# Refining a minibinder against a GreA/GreB family elongation factor

The target is a GreA/GreB family elongation factor from the bacterial candidate phyla.

Target sequence: MKTQRTIPFTQGKFDQMQKRYDFLQTELVAVMARLKAAGEMGDRSENGAYKYAKFELGNIRRESNKLRRLLDQGFVVTSMGGTQTIGFGSQVTVRSGTSTRTFTLVSQFESDPQANLLSAESPLGRAVVGQRQGTTVQVTAPSGTKEYLIEQVA

Starting minibinder: SEEERERLNEIVDWLMISTPHVTEDIARDYLLGLLKKGKITPDEFKKGMKLMRKWIKVQEEKAKAASQ

In silico complex, binder last:
């Protein structure tokens, strides 16, 4: 299965994520060395330095994995918005009246409307996929038809 | 009040347009999350669940008719 690059970033943000990822790789090496040294000093289960190093290792791995996924799924937008079509991983800002909402299109397995992670298969997701900045879409909701202006795509 | 009713409609609308297959369990978890965060009152939770059940039933009837 080929990873698709569907998340737009500015050059600066993408570079920031890459630099953070690279920094964490150097920290990983340092933490692993500390873990090895602490493990050689005695009983690992009661060694505070060993336990702390192990905790640090887990944190570094989790952040590194998150950044790797963003870097693998991301691409740099070098032109102004409005020409890019919305798809999986797009961050979209929509406006209805005076209210705005920003969400990211994700798979149905990652969706969380309270965290603004919407499935591309949701009514709103289906309405915005394939559209671009400046497009107005209509979505049927319980209280009636809602109209959303796609204000920004990132 | 009118403002309370409109706010509740907005909450219900958001779940229904942001989620492809809303079940009663999904609706309950959503409203419970808002209740725990202090975003809605217990009375608003009850009214919200009533609205959610109504719309879930409407959507189920439409899906059944479309598949016939």
């Amino acid at each position: 299965m080929k990873t698709q690059r569907t998340i737009p970033f500015t050059q600066g943000k993408f570079d920031q994520m890459q630099k953070r990822y690279d920094f964490l790789q150097t920290e990983l090496v340092a933490v692993m060395a500390r873990l090895k040294a602490a493990g050689e000093m005695g009983d690992r289960s009661e060694n505070g330095a060993y336990k702390y190093a192990k905790f640090e290792l887990g944190n570094i791995r989790r952040e590194s994995n998150k950044l790797r996924r963003l870097l693998d799924q991301g691409f740099v937008v070098t032109s102004m918005g409005g020409t890019q079509t919305i798809g999986f991983g797009s961050q979209v800002t929509v406006r209805s009246g005076t209210s705005t909402r920003t969400f990211t299109l994700v798979s149905q397995f990652e969706s969380d409307p309270q965290a603004n992670l919407l499935s591309a298969e949701s009514p709103l997701g289906r309405a915005v996929v394939g559209q671009r900045q400046g497009t107005t879409v209509q979505v049927t909701a319980p209280s009636g038809t809602k109209e959303y202006l796609i204000e920004q795509v990132a | 009040s009118e403002e309370e009713r409109e706010r509740l409609n907005e909450i219900v609308d958001w779940l229904m347009i942001s989620t492809p297959h809303v079940t009663e369990d999904i609706a309950r978890d959503y409203l419970l999350g808002l209740l725990k965060k202090g975003k809605i009152t217990p009375d608003e939770f009850k009214k919200g669940m009533k609205l959610m059940r109504k719309w879930i039933k409407v959507q189920e009837e439409k899906a059944k008719a479309a598949s016939q």

Every structure and outcome here is computed by a predictive model, and none has been measured.

## D13I and T19Q

In the binder's first helix, D13 lies against target residues A141, P142, S143 and K146, with hydrogen bonds to S143 and a salt bridge to K146. Binder T19, in the following loop, only grazes P113, S122 and P123. (Throughout, residues numbered above 100 are the target's and the rest are the binder's.)

The D13I/T19Q variant is predicted to keep roughly the starting affinity, so the starting design remains the running best. I13 touches only K146, while Q19 hydrogen-bonds to S111 and rests on P113. These contacts, with new packing by W14, W55 and V58, may offset the loss of the aspartate's polar bonds.

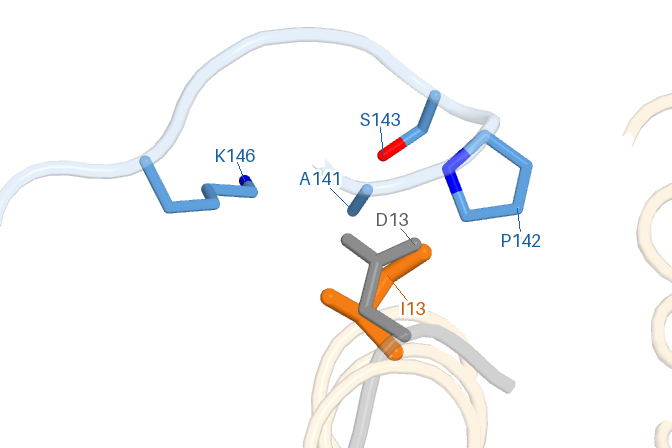
D13I beside A141, P142, S143 and K146, with the old side chain gray, the new one orange and target residues blue. Dashes in these pictures mark polar contacts in a single prediction; only those that persist from model to model count as bonds in the text.

## T19V and L34V

T19 sits at the fringe of P113, and L34, in the second helix, hardly reaches Q114.

Grafting T19V and L34V onto the running best improves its modelled grip on the target, and both are carried forward. V19 settles against P113, while V34 stays marginal. Replacing threonine's hydroxyl with a methyl plausibly suits the nonpolar proline ring, although neither substitution is tested alone.

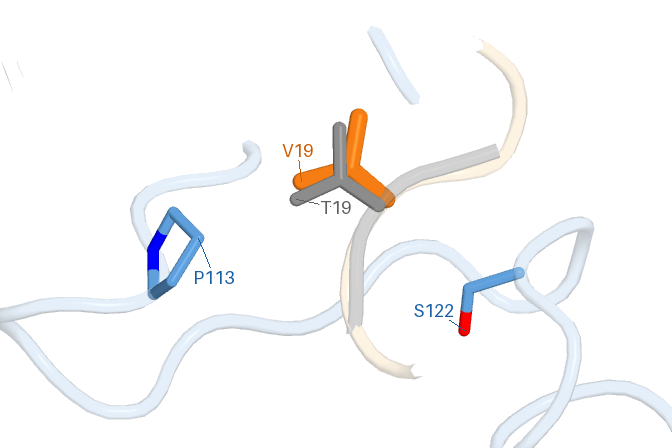
T19V near target residues P113 and S122.

## D13F, S18N and V34Q

D13 bonds to S143 and K146, S18 touches P113 and L118, and V34 skims Q114.

Predicted affinity for this combination is compromised. F13 lies against A141, T145, K146 and Y148 but cannot make the aspartate's polar bonds. N18 keeps only L118, and Q34 hydrogen-bonds to Q114. W14 also loses L118 and I17 loses A141, so the new contacts may come at the price of a less snug first helix.

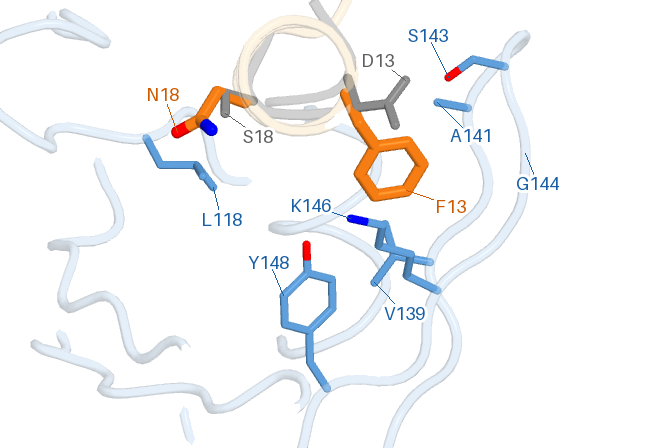
D13F and S18N among target residues including L118, A141, S143, K146 and Y148.

## D13Y, M16A and I17V

D13 pairs with K146, and M16 rests on P142. I17 nestles among L124, V139, A141 and Y148, while its backbone hydrogen-bonds to S122 and L124.

Given these substitutions, the model expects greatly diminished binding. Y13 trades the salt bridge and S143 bonds for hydrogen bonds to the backbone of V139 and K146, and A16 still touches P142. V17 keeps its backbone bonds but no longer reaches A141 or Y148. Shrinking two neighboring side chains probably leaves hydrophobic surface poorly covered, though Y13 may share the blame.

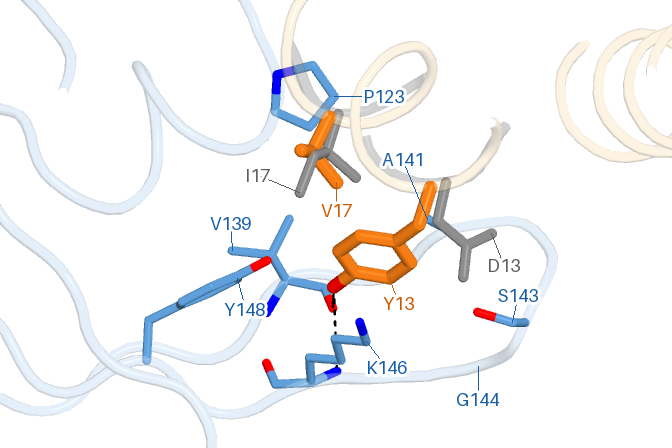
I17V and D13Y with target residues including V139, A141, S143, K146 and Y148.

## S18Q

S18, at the end of the first helix, contacts P113 and L118.

The S18Q variant is expected to lose affinity for the target. Q18 touches the same two residues, but W14 exchanges its contact with L118 for one with F103. The longer side chain may crowd the tryptophan, a reminder to look beyond the substituted position.

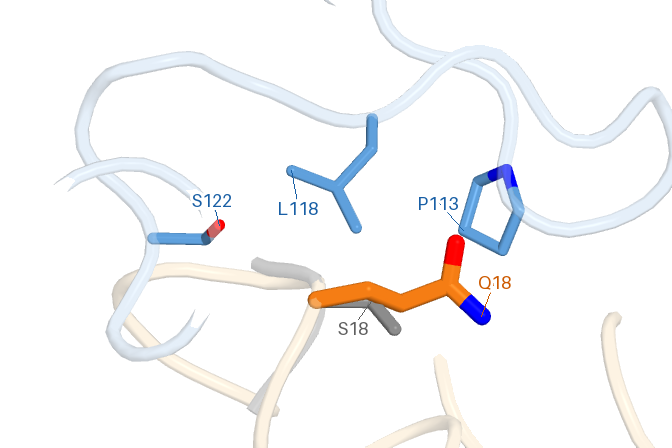
S18Q beside target residues P113, L118 and S122.

## M16F

M16 leans on P142, which lies in a target loop.

Grafting M16F onto the running best tightens its predicted grip, and the substitution is kept. F16 has the same partner, so the gain probably reflects a better contact. A flat aromatic ring can stack on proline, and it has less flexibility to give up on binding than methionine does.

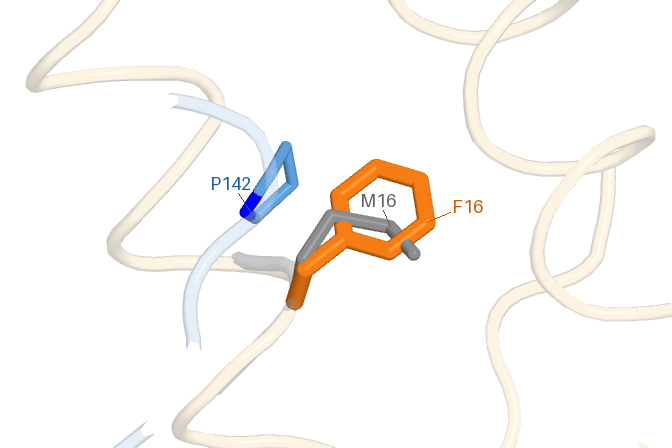
M16F against target residue P142.

## F16Y and I17N

F16 covers P142, and I17 occupies the hydrophobic patch formed by L124, V139, A141 and Y148.

Computed affinity for the pair is severely compromised. Y16 touches A141 as well as P142. N17 keeps the backbone bonds and adds a hydrogen bond to Y148, but packs only against V139. One new bond is unlikely to repay the cost of putting a polar amide in a nonpolar site.

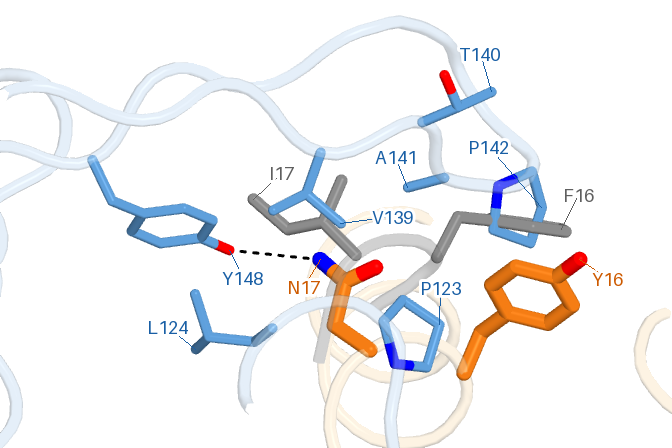
I17N and F16Y with target residues including L124, V139, A141, P142 and Y148.

## E10R and F16M

E10, in the first helix, has no lasting target contact in the running best, while F16 sits on P142.

Given E10R and F16M, the model expects much weaker binding. R10 finds no stable partner, M16 still meets P142, and L15 loses its contact with P113. Restoring methionine undoes an earlier gain, and arginine may add repulsion from K146, which pairs with E10 in the starting design.

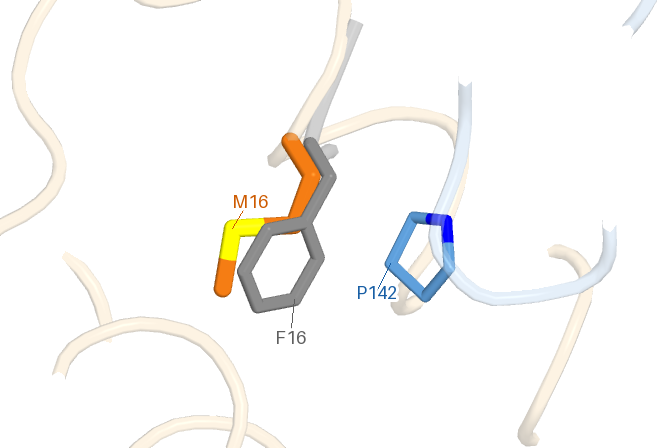
F16M next to target residue P142.

## E10D and F16Y

The same positions change again: E10 has no regular partner, and F16 contacts P142.

The E10D/F16Y variant is predicted to lose affinity. Yet D10 forms a salt bridge with K146 and Y16 stays on P142, so the contacts do not explain the loss. An added salt bridge is no guarantee of a better design.

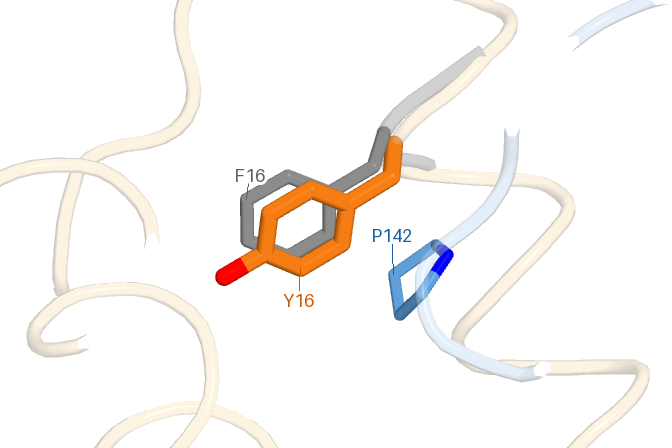
F16Y at target residue P142.

## S18A, V19D and P20D

S18 touches L118 in the running best. In the adjoining loop, V19 meets P113 and P20 lies across S119, E121 and S122.

Adding these substitutions loosens the running best's modelled grip. A18 contacts P113 and L118, but D19 only brushes the target and D20 keeps just E121. I17 also loses its backbone bond to S122. The aspartates probably sacrifice nonpolar packing and proline's rigidity while bringing like charge close to E121.

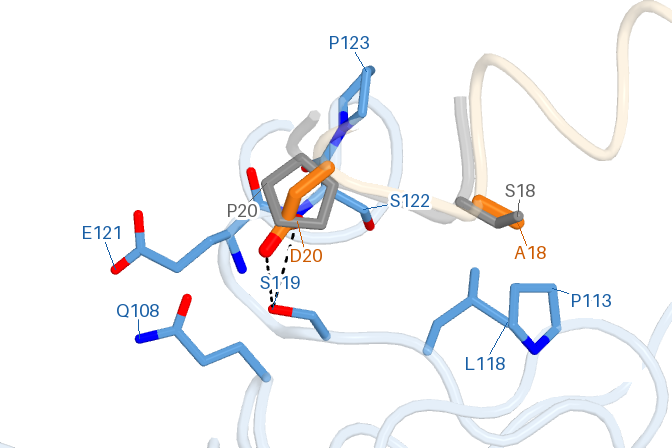
P20D and S18A with target residues including P113, L118, S119, E121 and S122.

## Y30F

Y30, in the second helix, rests against P113 and Q114 and hydrogen-bonds to Q114 through its backbone.

Predicted affinity for Y30F is essentially unaltered, and the running best retains tyrosine. F30 keeps P113 and the backbone bond while giving up the packing against Q114. The hydroxyl appears to contribute little.

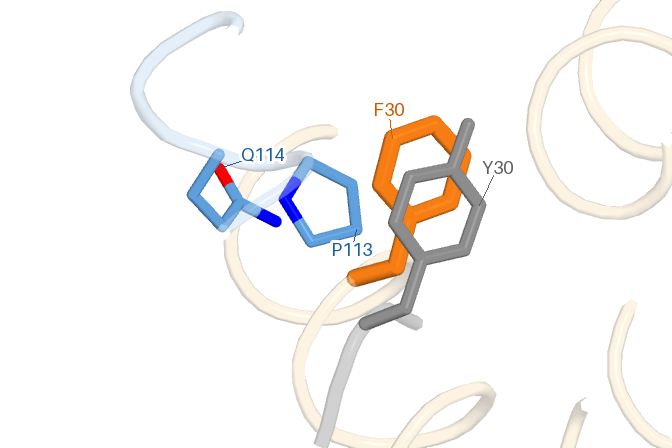
Y30F beside target residues P113 and Q114.

## L15F, V19N and Y30N

L15, V19 and Y30 converge on P113 from the first helix, the loop and the second helix.

With all three replaced, binding is expected to fall sharply. F15 has no persistent contact, N19 and N30 only graze the target, and I17 loses its backbone bond to S122. Stripping the nonpolar cover from P113 likely outweighs the contacts gained elsewhere, including a salt bridge between E10 and R101.

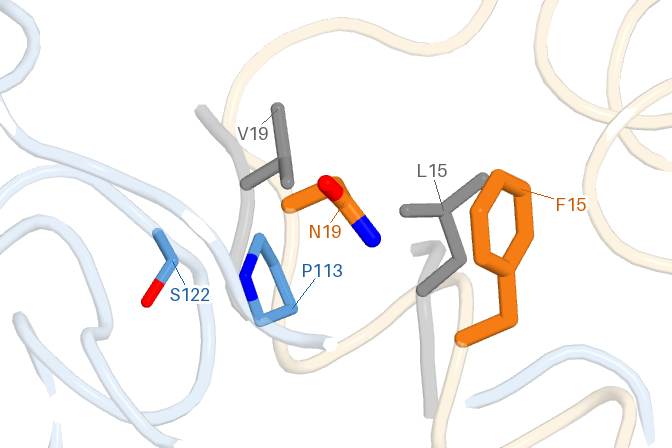
V19N and L15F near target residues P113 and S122.

## D13R and I17L

D13 holds S143 and K146, while I17 fits among L124, V139, A141 and Y148.

The D13R/I17L variant is predicted to lose a great deal of affinity. The model cannot place this binder reliably, so its contacts are unknown. Arginine could be repelled by K146, and leucine's different branching could fit the patch poorly, but both ideas are conjecture.

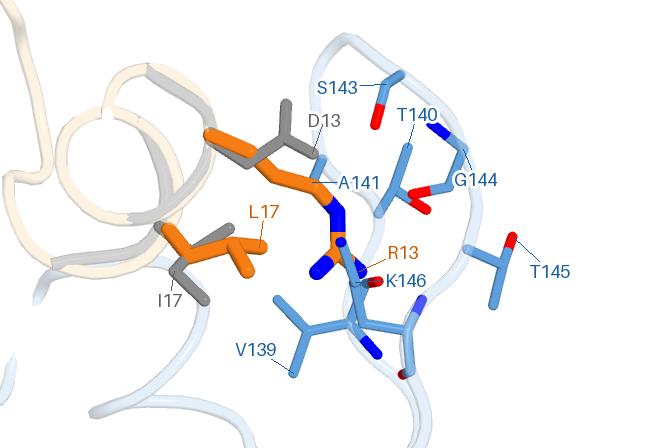
I17L and D13R laid onto the running best's pose, near target residues including V139, A141, S143 and K146.

## D13M, F16H and K37H

D13 bonds to S143 and K146, F16 lies on P142, and K37, in the second helix, hydrogen-bonds to Q114.

Grafting this trio onto the running best greatly weakens its predicted grip. M13 touches A141 and K146 without polar bonds, H16 offers P142 a smaller, more polar ring, and H37 lets go of Q114. P20 also loses S119. Several losses probably add up.

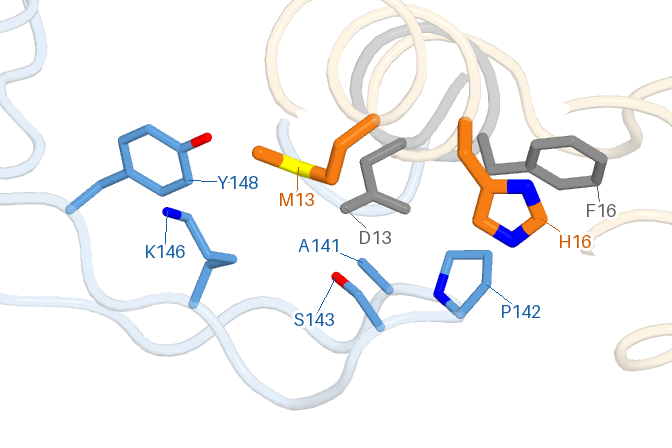
D13M and F16H with target residues A141, P142, S143, K146 and Y148.

## W14Q, E61A and K62R

W14, in the first helix, lies against R101, L118 and L124. E61 and K62, in the third helix, have no sustained contact with the target.

Computed affinity is improved, and this variant becomes the running best. Q14 hydrogen-bonds to R101 and Y148, S18 gains a hydrogen bond to R101, and E10 pairs with K146, although I17 loses its backbone bond to S122. Glutamine may satisfy the polar groups bordering the hydrophobic patch better than bulky tryptophan does. A61 and R62 remain without partners, but an indirect contribution cannot be excluded.

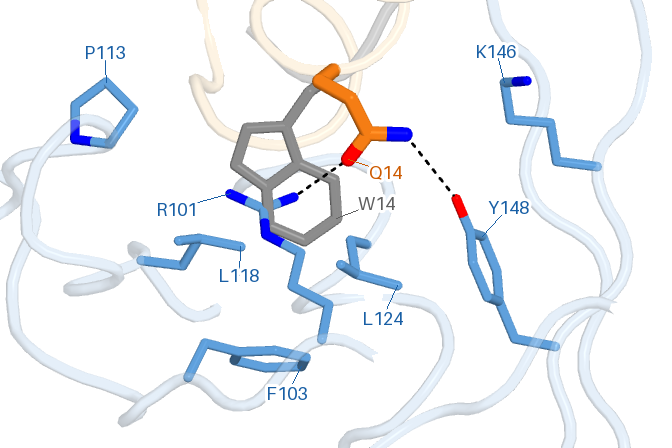
W14Q among target residues including R101, L118, L124 and Y148.

## S1G, E6K and V34L

S1, at the amino terminus, and E6, early in the first helix, make no regular target contact. V34 just brushes Q114.

Given these substitutions, the model expects binding to be about the same, and none is adopted. G1 and K6 find no partners, and L34 is as marginal as valine. All three positions seem too peripheral to matter much.

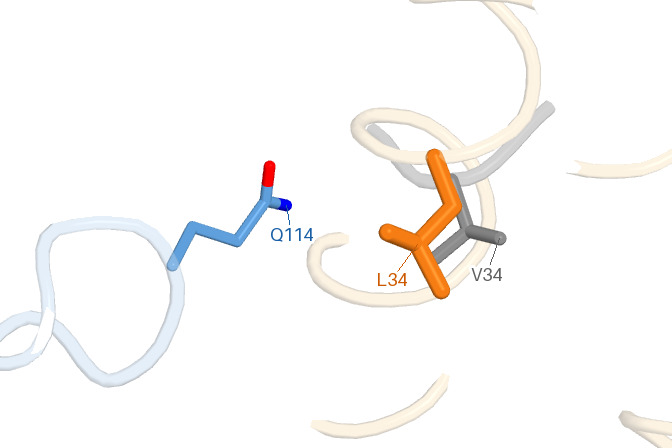
V34L near target residue Q114.

## I17F

I17 contacts L124, V139, A141 and Y148 and shares a backbone hydrogen bond with L124.

The I17F variant is predicted to bind far more weakly. F17 preserves the backbone bond and still touches V139 and A141, but its ring leaves L124 and Y148 for G144 and K146. D13 loses packing and its bond to the S143 backbone. Phenylalanine appears too large for the patch and intrudes on the aspartate's site.

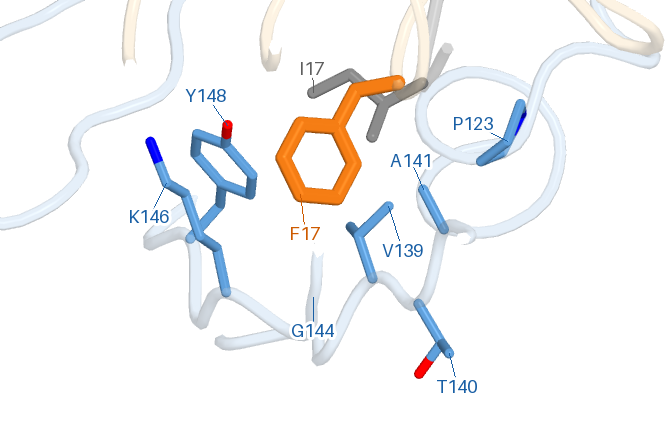
I17F with target residues including V139, A141, G144, K146 and Y148.

## Q14F, V19T and V34L

Q14 bonds to R101 and Y148, V19 rests on P113, and V34 lies at the edge of Q114.

Placing these substitutions on the running best loosens its modelled hold. F14 lies against R101 and L118 without glutamine's hydrogen bonds, and S18 loses its own bond to R101. T19 and L34 barely reach the target. The loss fits a preference for a polar side chain at 14 and a nonpolar one at 19, though their shares cannot be separated.

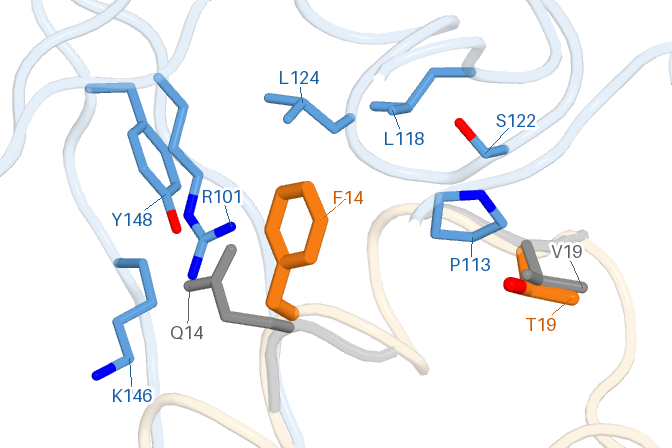
Q14F and V19T with target residues including R101, P113, L118 and Y148.

## S1G and V34L

S1 has no stable target partner, and V34 makes only glancing contact with Q114.

Predicted affinity is about unchanged, so the running best stands. G1 and L34 engage the target no more than their predecessors, while V12 picks up P142. This tolerance for leucine at 34 hints that T19V matters more in the earlier T19V/L34V gain.

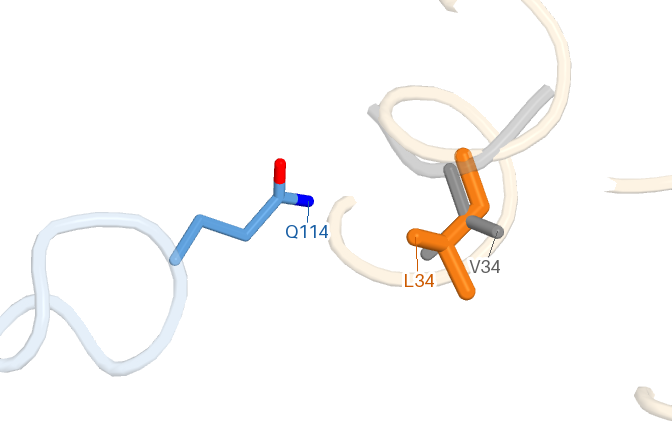
V34L alongside target residue Q114.

## The final design

The overall best carries W14Q, M16F, T19V, L34V, E61A and K62R. It is predicted to bind far better than the starting design, and its interface is modelled with confidence.

Final sequence: SEEERERLNEIVDQLFISVPHVTEDIARDYLLGVLKKGKITPDEFKKGMKLMRKWIKVQEARAKAASQ

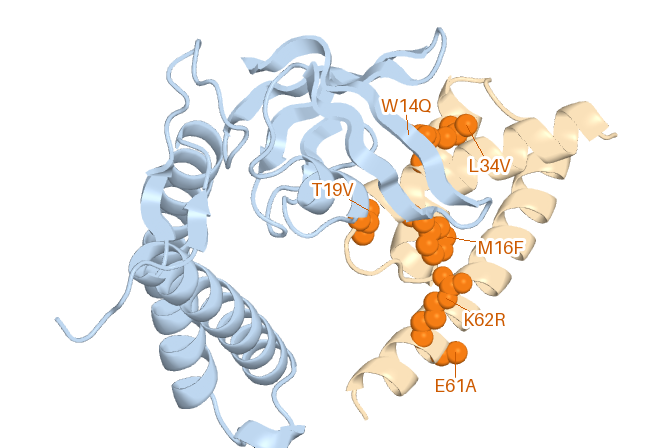
The final complex, with the target pale blue, the binder pale orange and side chains that differ from the start as orange spheres.

## What the target wants from a binder

The predictions favor an interface carried by the first helix and the loop after it. At its center, I17 fills the target patch of L124, V139, A141 and Y148. Every variant that replaces it fares far worse, whether with valine, leucine, asparagine or phenylalanine, although only phenylalanine is tested alone.

The target's prolines favor nonpolar partners. Phenylalanine at 16 suits P142, which W55 also touches, while L15, V19 and an aromatic ring at 30 surround P113. Binder P20 extends the contact across S119, E121 and S122.

Around this core, the predictions favor matched polar groups: glutamine at 14 for R101 and Y148, a small serine at 18 for R101, and acidic E10 and D13 for K146. D13 also bonds to S143 and is the safest choice, though isoleucine is tolerated there alongside T19Q. The substitutions tried at 1 and 6, and the exchange of valine for leucine at 34, make little difference.

The modelled results argue against reshaping position 17, enlarging 18, placing positive charge at 10 or 13, making the loop at 19 and 20 acidic, or uncovering the target's P113.